Student: This site on a YkuS family protein from Bacillales sets acidic loops beside hydrophobic strand and helix residues. How does a nanobody satisfy both charge and grease?

The target sequence is: MAKIAVEKPFDDVKEALEQKGHQVDLVESDQELTGYDLGVIRVQNDGDNDLYDFPVVSIEGMSIDEVVERVSDYVEKMK

The starting nanobody, numbered sequentially along its chain, is: QVQLVESGGGLVQAGGSLRLSCAASGFTISISTMRWYRQAPGKEREWVAAIEALVDRTYYADSVKGRFTISRDNAKNTVYLQMNSLKPEDTAVYYCNVKAREGDGPWEEYWGQGTQVTVSA

Predicted structure:
């Protein structure tokens, strides 16, 4: 189980991840966030800046199933 | 504990190639965004390239696009920077960078010691 921040408006991603047993909050794109294990965002086009201190997954070009798979893989590799 | 160790720097003629390595320990590179920076004498450190966590989406500074390629080998926990068509202005100390955490600790930023790249005319 991981605590995941999902950027609005991706309610379908939030629901899918919750079905896998994760704790998921919908968040604003410019919100300052702490205490999360992973962020799910639309796109990050600037490799020079981190949006958050924790890792993010950019979902551009990914299906919901692919997102769930990547998040599951991340959680397993966290330790 | 988190460590980054760069290697592969050296002296090369303009037009030549080098491949830099950043060996990581204390964290898993596949779940981290890894970055390369460089700093030339008398200049500010500048970003060069990044590779996203979990996917192989890559980003480059305009000054190196088409010439440099960032990649990673998850099995070796190592990030690479392939530098082709090198120019004298690429001369700098190259640093590897990550935000990672040790155990349940806070996310922190880590830097390697740097590796010198010198490109002669």
């Amino acid at each position: 189980m991981a605590k995941i921040a999902v950027e609005k408006p991706f309610d379908d991603v939030k629901e899918a991840l919750e079905q896998k047993g994760h704790q998921v909050d919908l968040v604003e794109s410019d919100q300052e966030l702490t205490g999360y294990d992973l962020g799910v965002i639309r796109v990050q086009n600037d490799g020079d800046n981190d949006l958050y201190d924790f890792p993010v997954v950019s979902i551009e070009g990914m299906s919901i199933d692919e997102v769930v798979e990547r998040v599951s893989d991340y959680v397993e590799k966290m330790k | 504990q988190v460590q980054l160790v760069e290697s592969g720097g050296g002296l090369v003629q303009a037009g030549g190639s080098l491949r830099l390595s950043c060996a990581a320990s204390g964290f898993t590179i596949s779940i981290s965004t890894m970055r390369w920076y460089r700093q030339a004498p008398g200049k500010e450190r500048e970003w060069v390239a990044a590779i996203e966590a979990l996917v192989d989406r890559t980003y480059y500074a305009d000054s190196v696009k088409g010439r440099f390629t960032i990649s990673r080998d998850n099995a070796k926990n190592t990030v690479y920077l392939q530098m082709n068509s090198l120019k004298p202005e690429d001369t700098a100390v190259y640093y590897c960078n990550v935000k990672a955490r040790e155990g349940d600790g806070p996310w922190e930023e880590y830097w390697g010691q740097g590796t010198q790249v010198t490109v002669s005319a």

Tutor: We compare each step with the parent, the best design so far. Every structure and outcome here comes from computation, not from an assay.

Student: Tag the R35T/E52T prediction: better, worse or tie?

Tutor: Worse, and the model cannot place the variant reliably. In the parent, CDR1's R35 forms a salt bridge with target D50, and CDR2's E52 hydrogen-bonds to target S58. Threonine may be too short for either job.

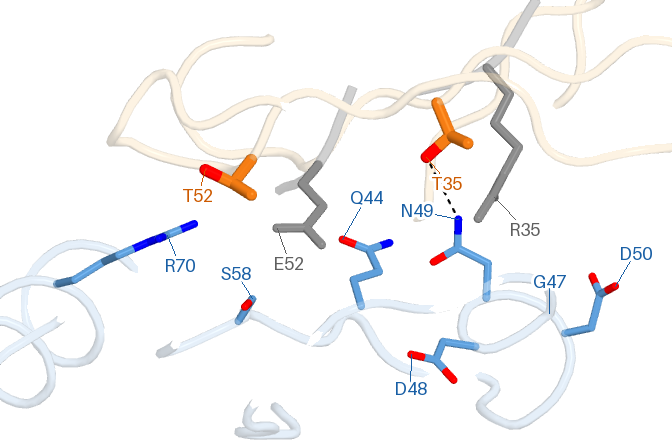
R35T/E52T near target G47, D50 and S58, with old side chains gray, new ones orange and target residues blue. Each close-up shows one of several predicted models, with close polar atoms joined by dashes; the description keeps to bonds found in a majority of the models.

Student: Does L54A/R101Y do anything to predicted binding?

Tutor: Yes, it weakens it, leaving the placement uncertain. CDR2's L54 rests against target V57 and Y74, while CDR3's R101 pairs with target D37. The variant gives up both hydrophobic bulk and a charge, so either could be responsible.

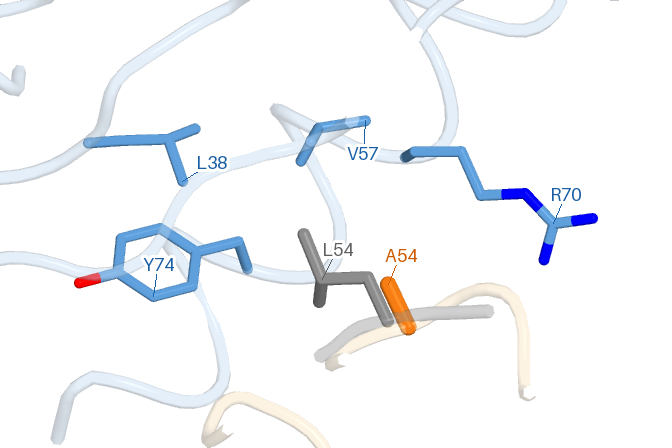
L54A, laid onto the parent's pose, near target V57 and Y74.

Student: Good or bad for modelled binding: I31D/G103L?

Tutor: Bad, with no dependable pose. CDR1's I31 lies against target Y74, K77 and M78, a largely greasy surface that probably disfavors aspartate. CDR3's G103 has no steady contact, though replacing glycine could alter the loop.

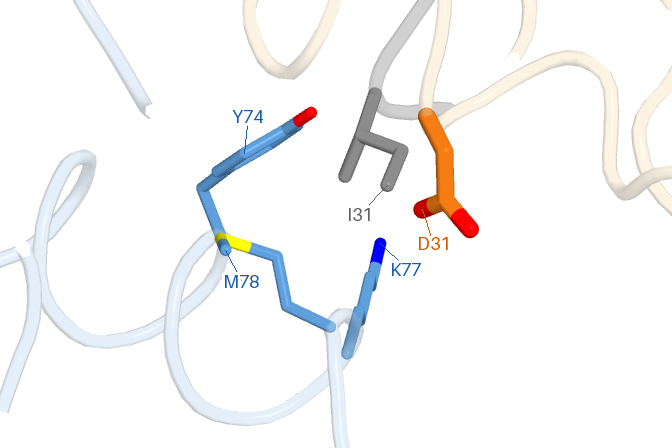
I31D beside target Y74, K77 and M78.

Student: What's V55F/R57N likely to do to binding?

Tutor: Likely enhance it, so this becomes the parent. In CDR2, V55 only grazes target R70, whereas F55 spreads across target V57, S58, I59, M62 and R70. N57 trades arginine's hydrogen bond to the target's E60 backbone for one to the S58 backbone. The ring plausibly fills a hydrophobic patch, but the substitutions share the credit.

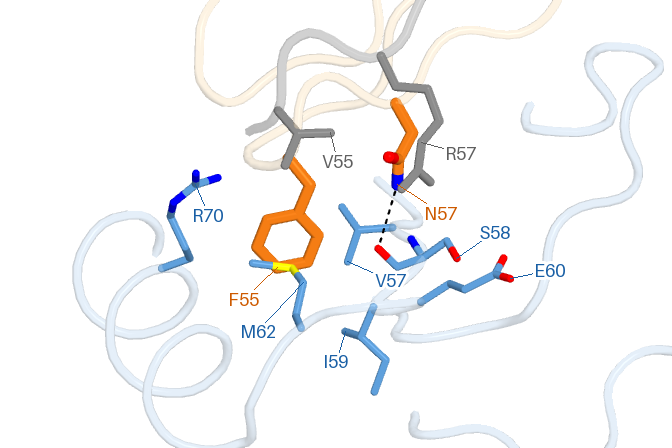
V55F/R57N among target V57, S58, I59, E60, M62 and R70.

Student: Better, worse or tie for K99Y/R101P?

Tutor: Far worse in the prediction, with no settled placement. CDR3's K99 and R101 form salt bridges with target D53 and D37, respectively. Removing both charges presumably leaves those acids unpartnered, and proline may also distort the loop.

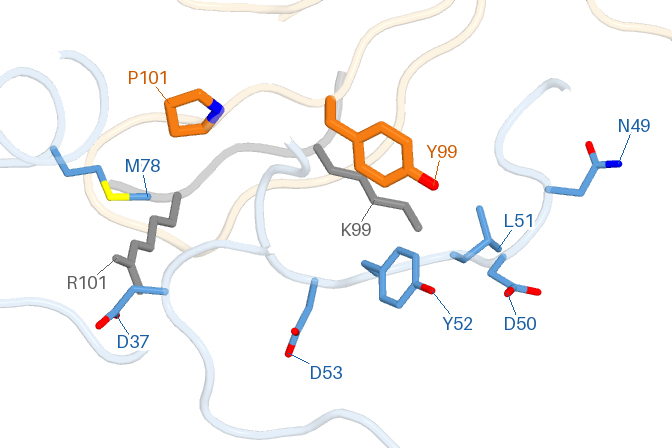
K99Y/R101P near target D37, D50 and D53.

Student: Does F55M/W107L change computed binding at all?

Tutor: Yes, it weakens it greatly, and the pose becomes unreliable. Besides F55's hydrophobic patch, this disturbs CDR3's W107, which lies over target D53, F54 and P55. Both replacements are greasy, but may lack the broad face of a ring.

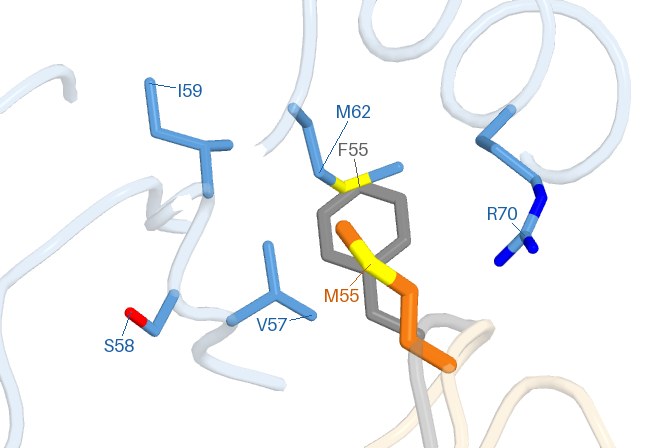
F55M, laid onto the parent's pose, near target V57, I59, M62 and R70.

Student: Is E52Q/W107L good or bad for predicted binding?

Tutor: Very bad, with no trustworthy placement. The parent's E52 touches target V57 and hydrogen-bonds to the S58 backbone. Glutamine keeps that reach without the charge. W107L is common to this step and the previous one, which makes it suspect without isolating it.

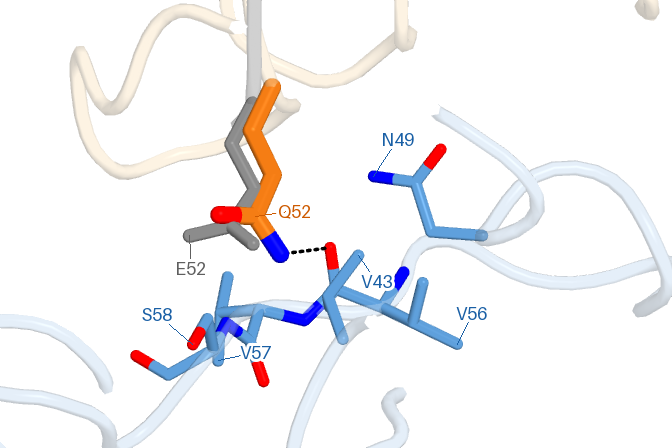
E52Q beside target V57 and S58.

Student: What is R35A expected to do to binding?

Tutor: Diminish it sharply, and the model no longer settles on a pose. R35 only brushes target G47 and N49 in this parent, so its contacts don't explain the loss. Its positive charge near the acidic loop may be what matters.

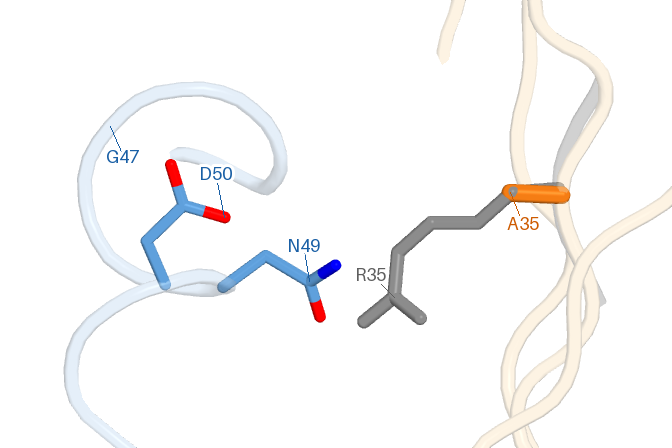
R35A near target G47, N49 and D50.

Student: Which tag does the model give R101K?

Tutor: Better, and it carries forward. Lysine keeps arginine's salt bridge with target D37. Elsewhere, binder A53 gains contact with target P55, and binder L54 shifts from target L38 and V57 toward R70. The retained bridge alone doesn't explain the gain.

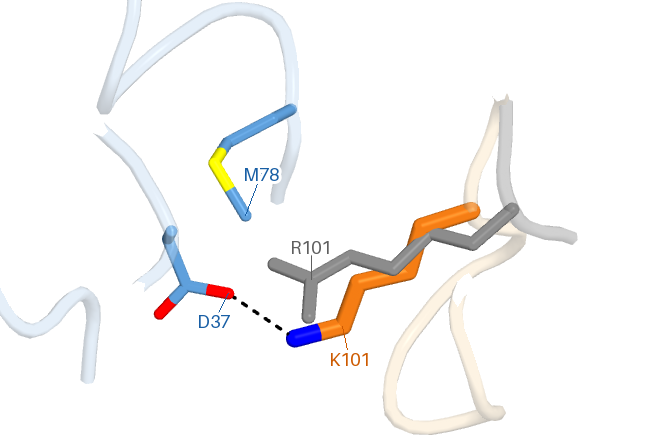
R101K beside target D37 and M78.

Student: Does A53Q/Y59H affect predicted binding?

Tutor: Yes, it weakens it severely, leaving no credible pose. In CDR2, A53 sits against target P55, and Y59 against target Q44 and D46. Glutamine might crowd the first site, or histidine suit the second poorly.

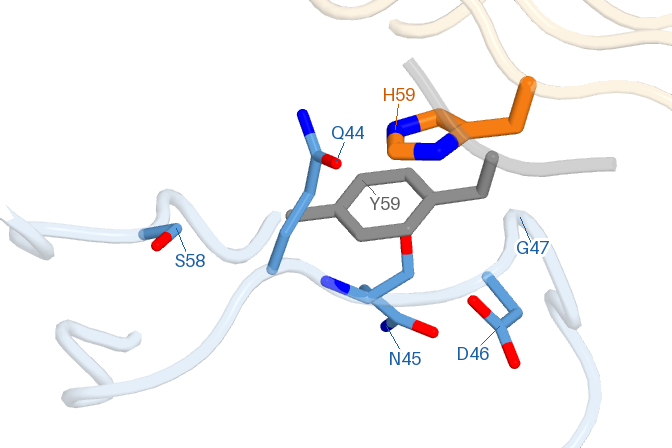
Y59H near target Q44, N45 and D46.

Student: Good or bad in the model: T28D/A53P?

Tutor: Good, giving a new parent. Proline keeps alanine's contact with target P55 and adds V57, perhaps also steadying CDR2. In CDR1, D28 just reaches target K77, where threonine has no steady contact. Binder S30 gains a hydrogen bond to that lysine, and binder F55 reaches target V67.

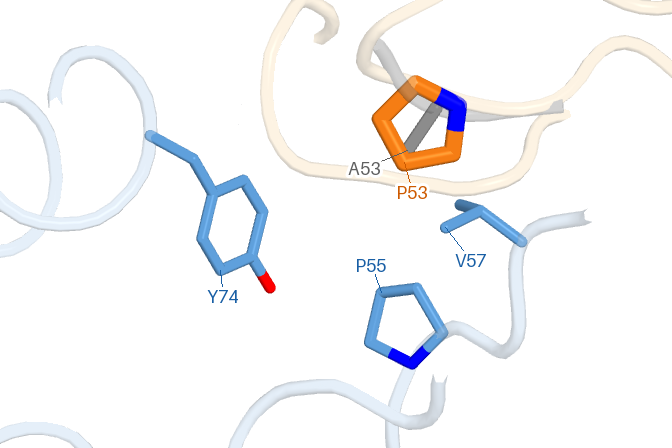
A53P near target P55, V57 and Y74.

Student: What's Y59N/E108Q likely to do to binding?

Tutor: Likely nothing, so the parent stays. Y59 lies along target Q44, N45 and G47, while N59 only skims Q44. CDR3's position 108 makes no steady contact either way. The tyrosine's contacts therefore look dispensable here.

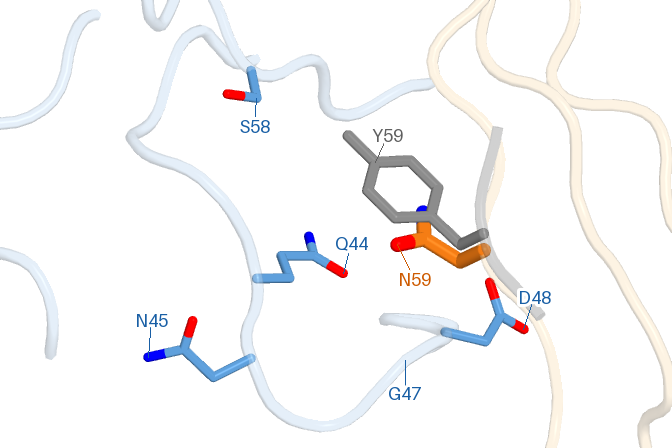
Y59N near target Q44, N45 and G47.

Student: How would you tag the T33V/A50S prediction?

Tutor: A tie, and it isn't kept. CDR1's V33 sits closer against target P55 than threonine does. CDR2's S50 swaps alanine's contact with target G47 for a hydrogen bond to D48, which binder R35 also engages. Burying polar groups costs hydration, which may offset the new bonds.

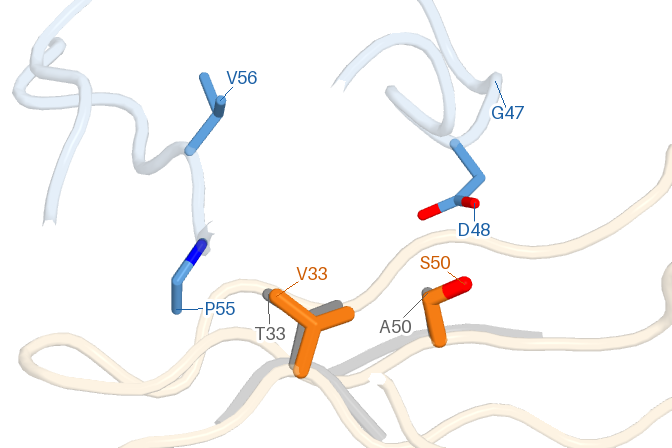
T33V/A50S near target G47, D48 and P55.

Student: Does I31L/E102V do anything to modelled binding?

Tutor: Yes, it strengthens it, and both are kept. I31 touches target Y74 and K77 in this parent, and L31 reaches M78 too. CDR3's position 102 has no steady contact before or after, but shedding a negative charge could help near an acidic target. Neither effect is isolated.

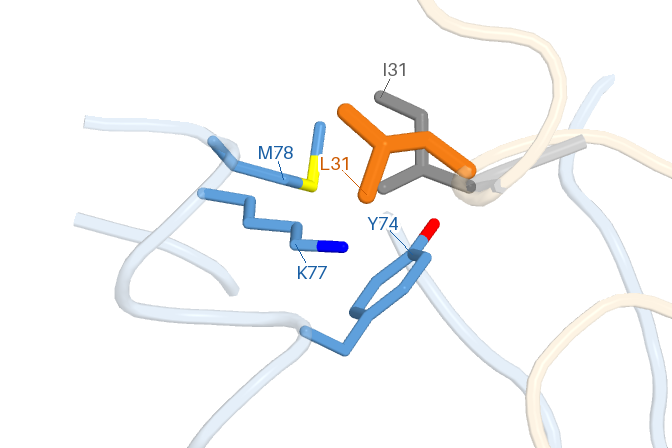
I31L beside target Y74, K77 and M78.

Student: Is R35Q/W107I predicted to be good or bad?

Tutor: Very bad, with the placement in doubt. Here R35 hydrogen-bonds to target N49 and pairs with D50. W107 hydrogen-bonds to target D37 and covers D53, F54, P55 and M78. Glutamine lacks the charge, and isoleucine lacks both the ring and its hydrogen-bond donor.

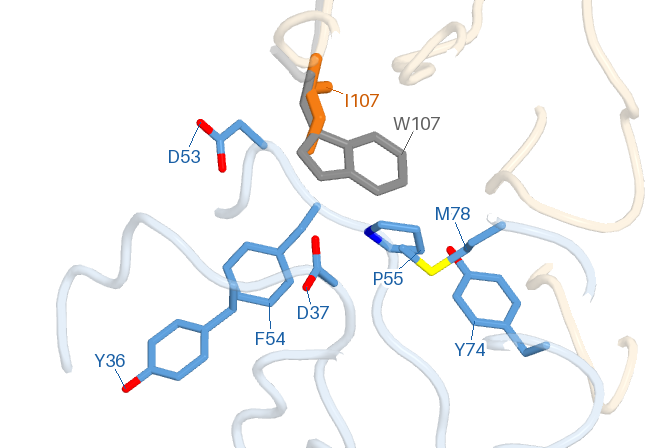
W107I near target D37, D53, F54, P55 and M78.

Student: What's the likely effect of E52I on binding?

Tutor: It likely diminishes it. Isoleucine keeps the contact with target V57 but loses glutamate's hydrogen bonds to target Q44 and the S58 backbone. That suggests the position needs polar reach as well as packing.

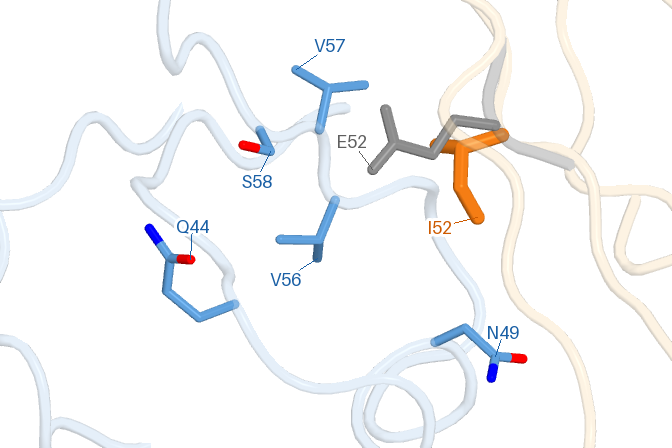
E52I near target Q44, V57 and S58.

Student: Better, worse or tie for F55S/K99G?

Tutor: Far worse by prediction, with no reliable pose. Serine cannot cover F55's patch, which here spans target V57, I59, M62, V67 and R70. Glycine removes K99's salt bridges to target D50 and D53. Either loss could suffice.

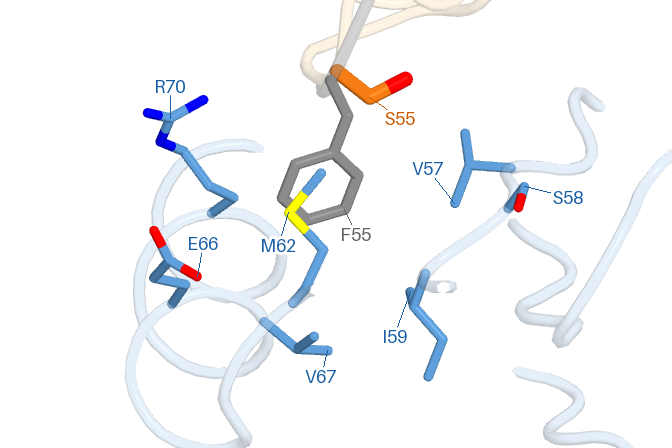
F55S, laid onto the parent's pose, near target V57, I59, M62, V67 and R70.

Student: Does P53A alter computed binding?

Tutor: Yes, it weakens it. Alanine still touches target P55 but loses V57, and binder L31, E52 and F55 lose contacts too. This reversal isolates proline's benefit, which may come from both packing and holding the loop in shape.

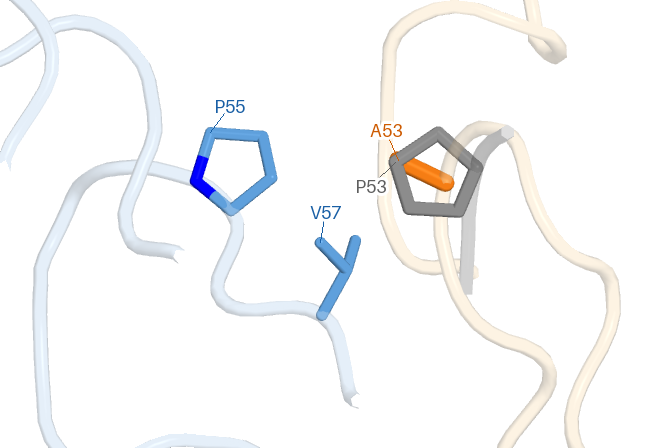
P53A beside target P55 and V57.

Student: Which design comes out best overall?

Tutor: The one carrying T28D/I31L/A53P/V55F/R57N/R101K/E102V, predicted to bind far better than the start, with a confidently modelled interface.

Its sequence is: QVQLVESGGGLVQAGGSLRLSCAASGFDISLSTMRWYRQAPGKEREWVAAIEPLFDNTYYADSVKGRFTISRDNAKNTVYLQMNSLKPEDTAVYYCNVKAKVGDGPWEEYWGQGTQVTVSA

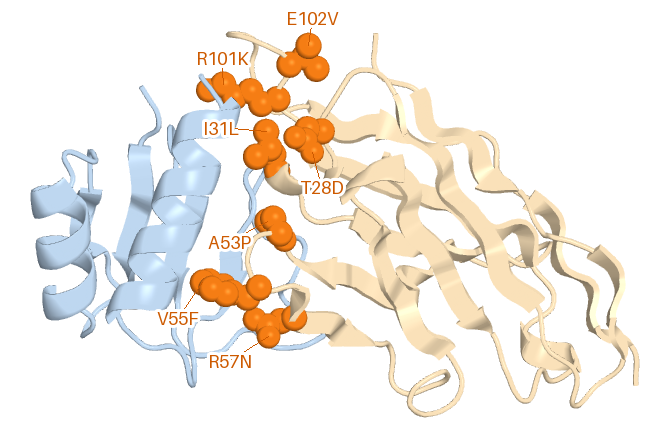
The final complex, with the target pale blue, the binder pale orange and side chains that differ from the start as orange spheres.

Student: So what does this target want from a binder?

Tutor: The predictions favor a hydrophobic CDR2, with proline at 53, leucine at 54 and phenylalanine at 55, covering the target's strand around V57 and helix around R70. Binder L31 suits target Y74 and M78, and binder W107 suits the surface around target F54 and P55.

Around that, they favor positive side chains facing the acids: binder R35 toward target D50, K99 toward D50 and D53, and K101 toward D37. Binder E52 supplies hydrogen bonds to target Q44 and S58, while position 59 seems more forgiving.

They disfavor removing those positive charges, shrinking the hydrophobic side chains, putting an acid at 31 or making 52 greasy. Support is clearest at binder positions 35, 52, 53 and 101, where substitutions appear alone. The rest is inferred from pairs.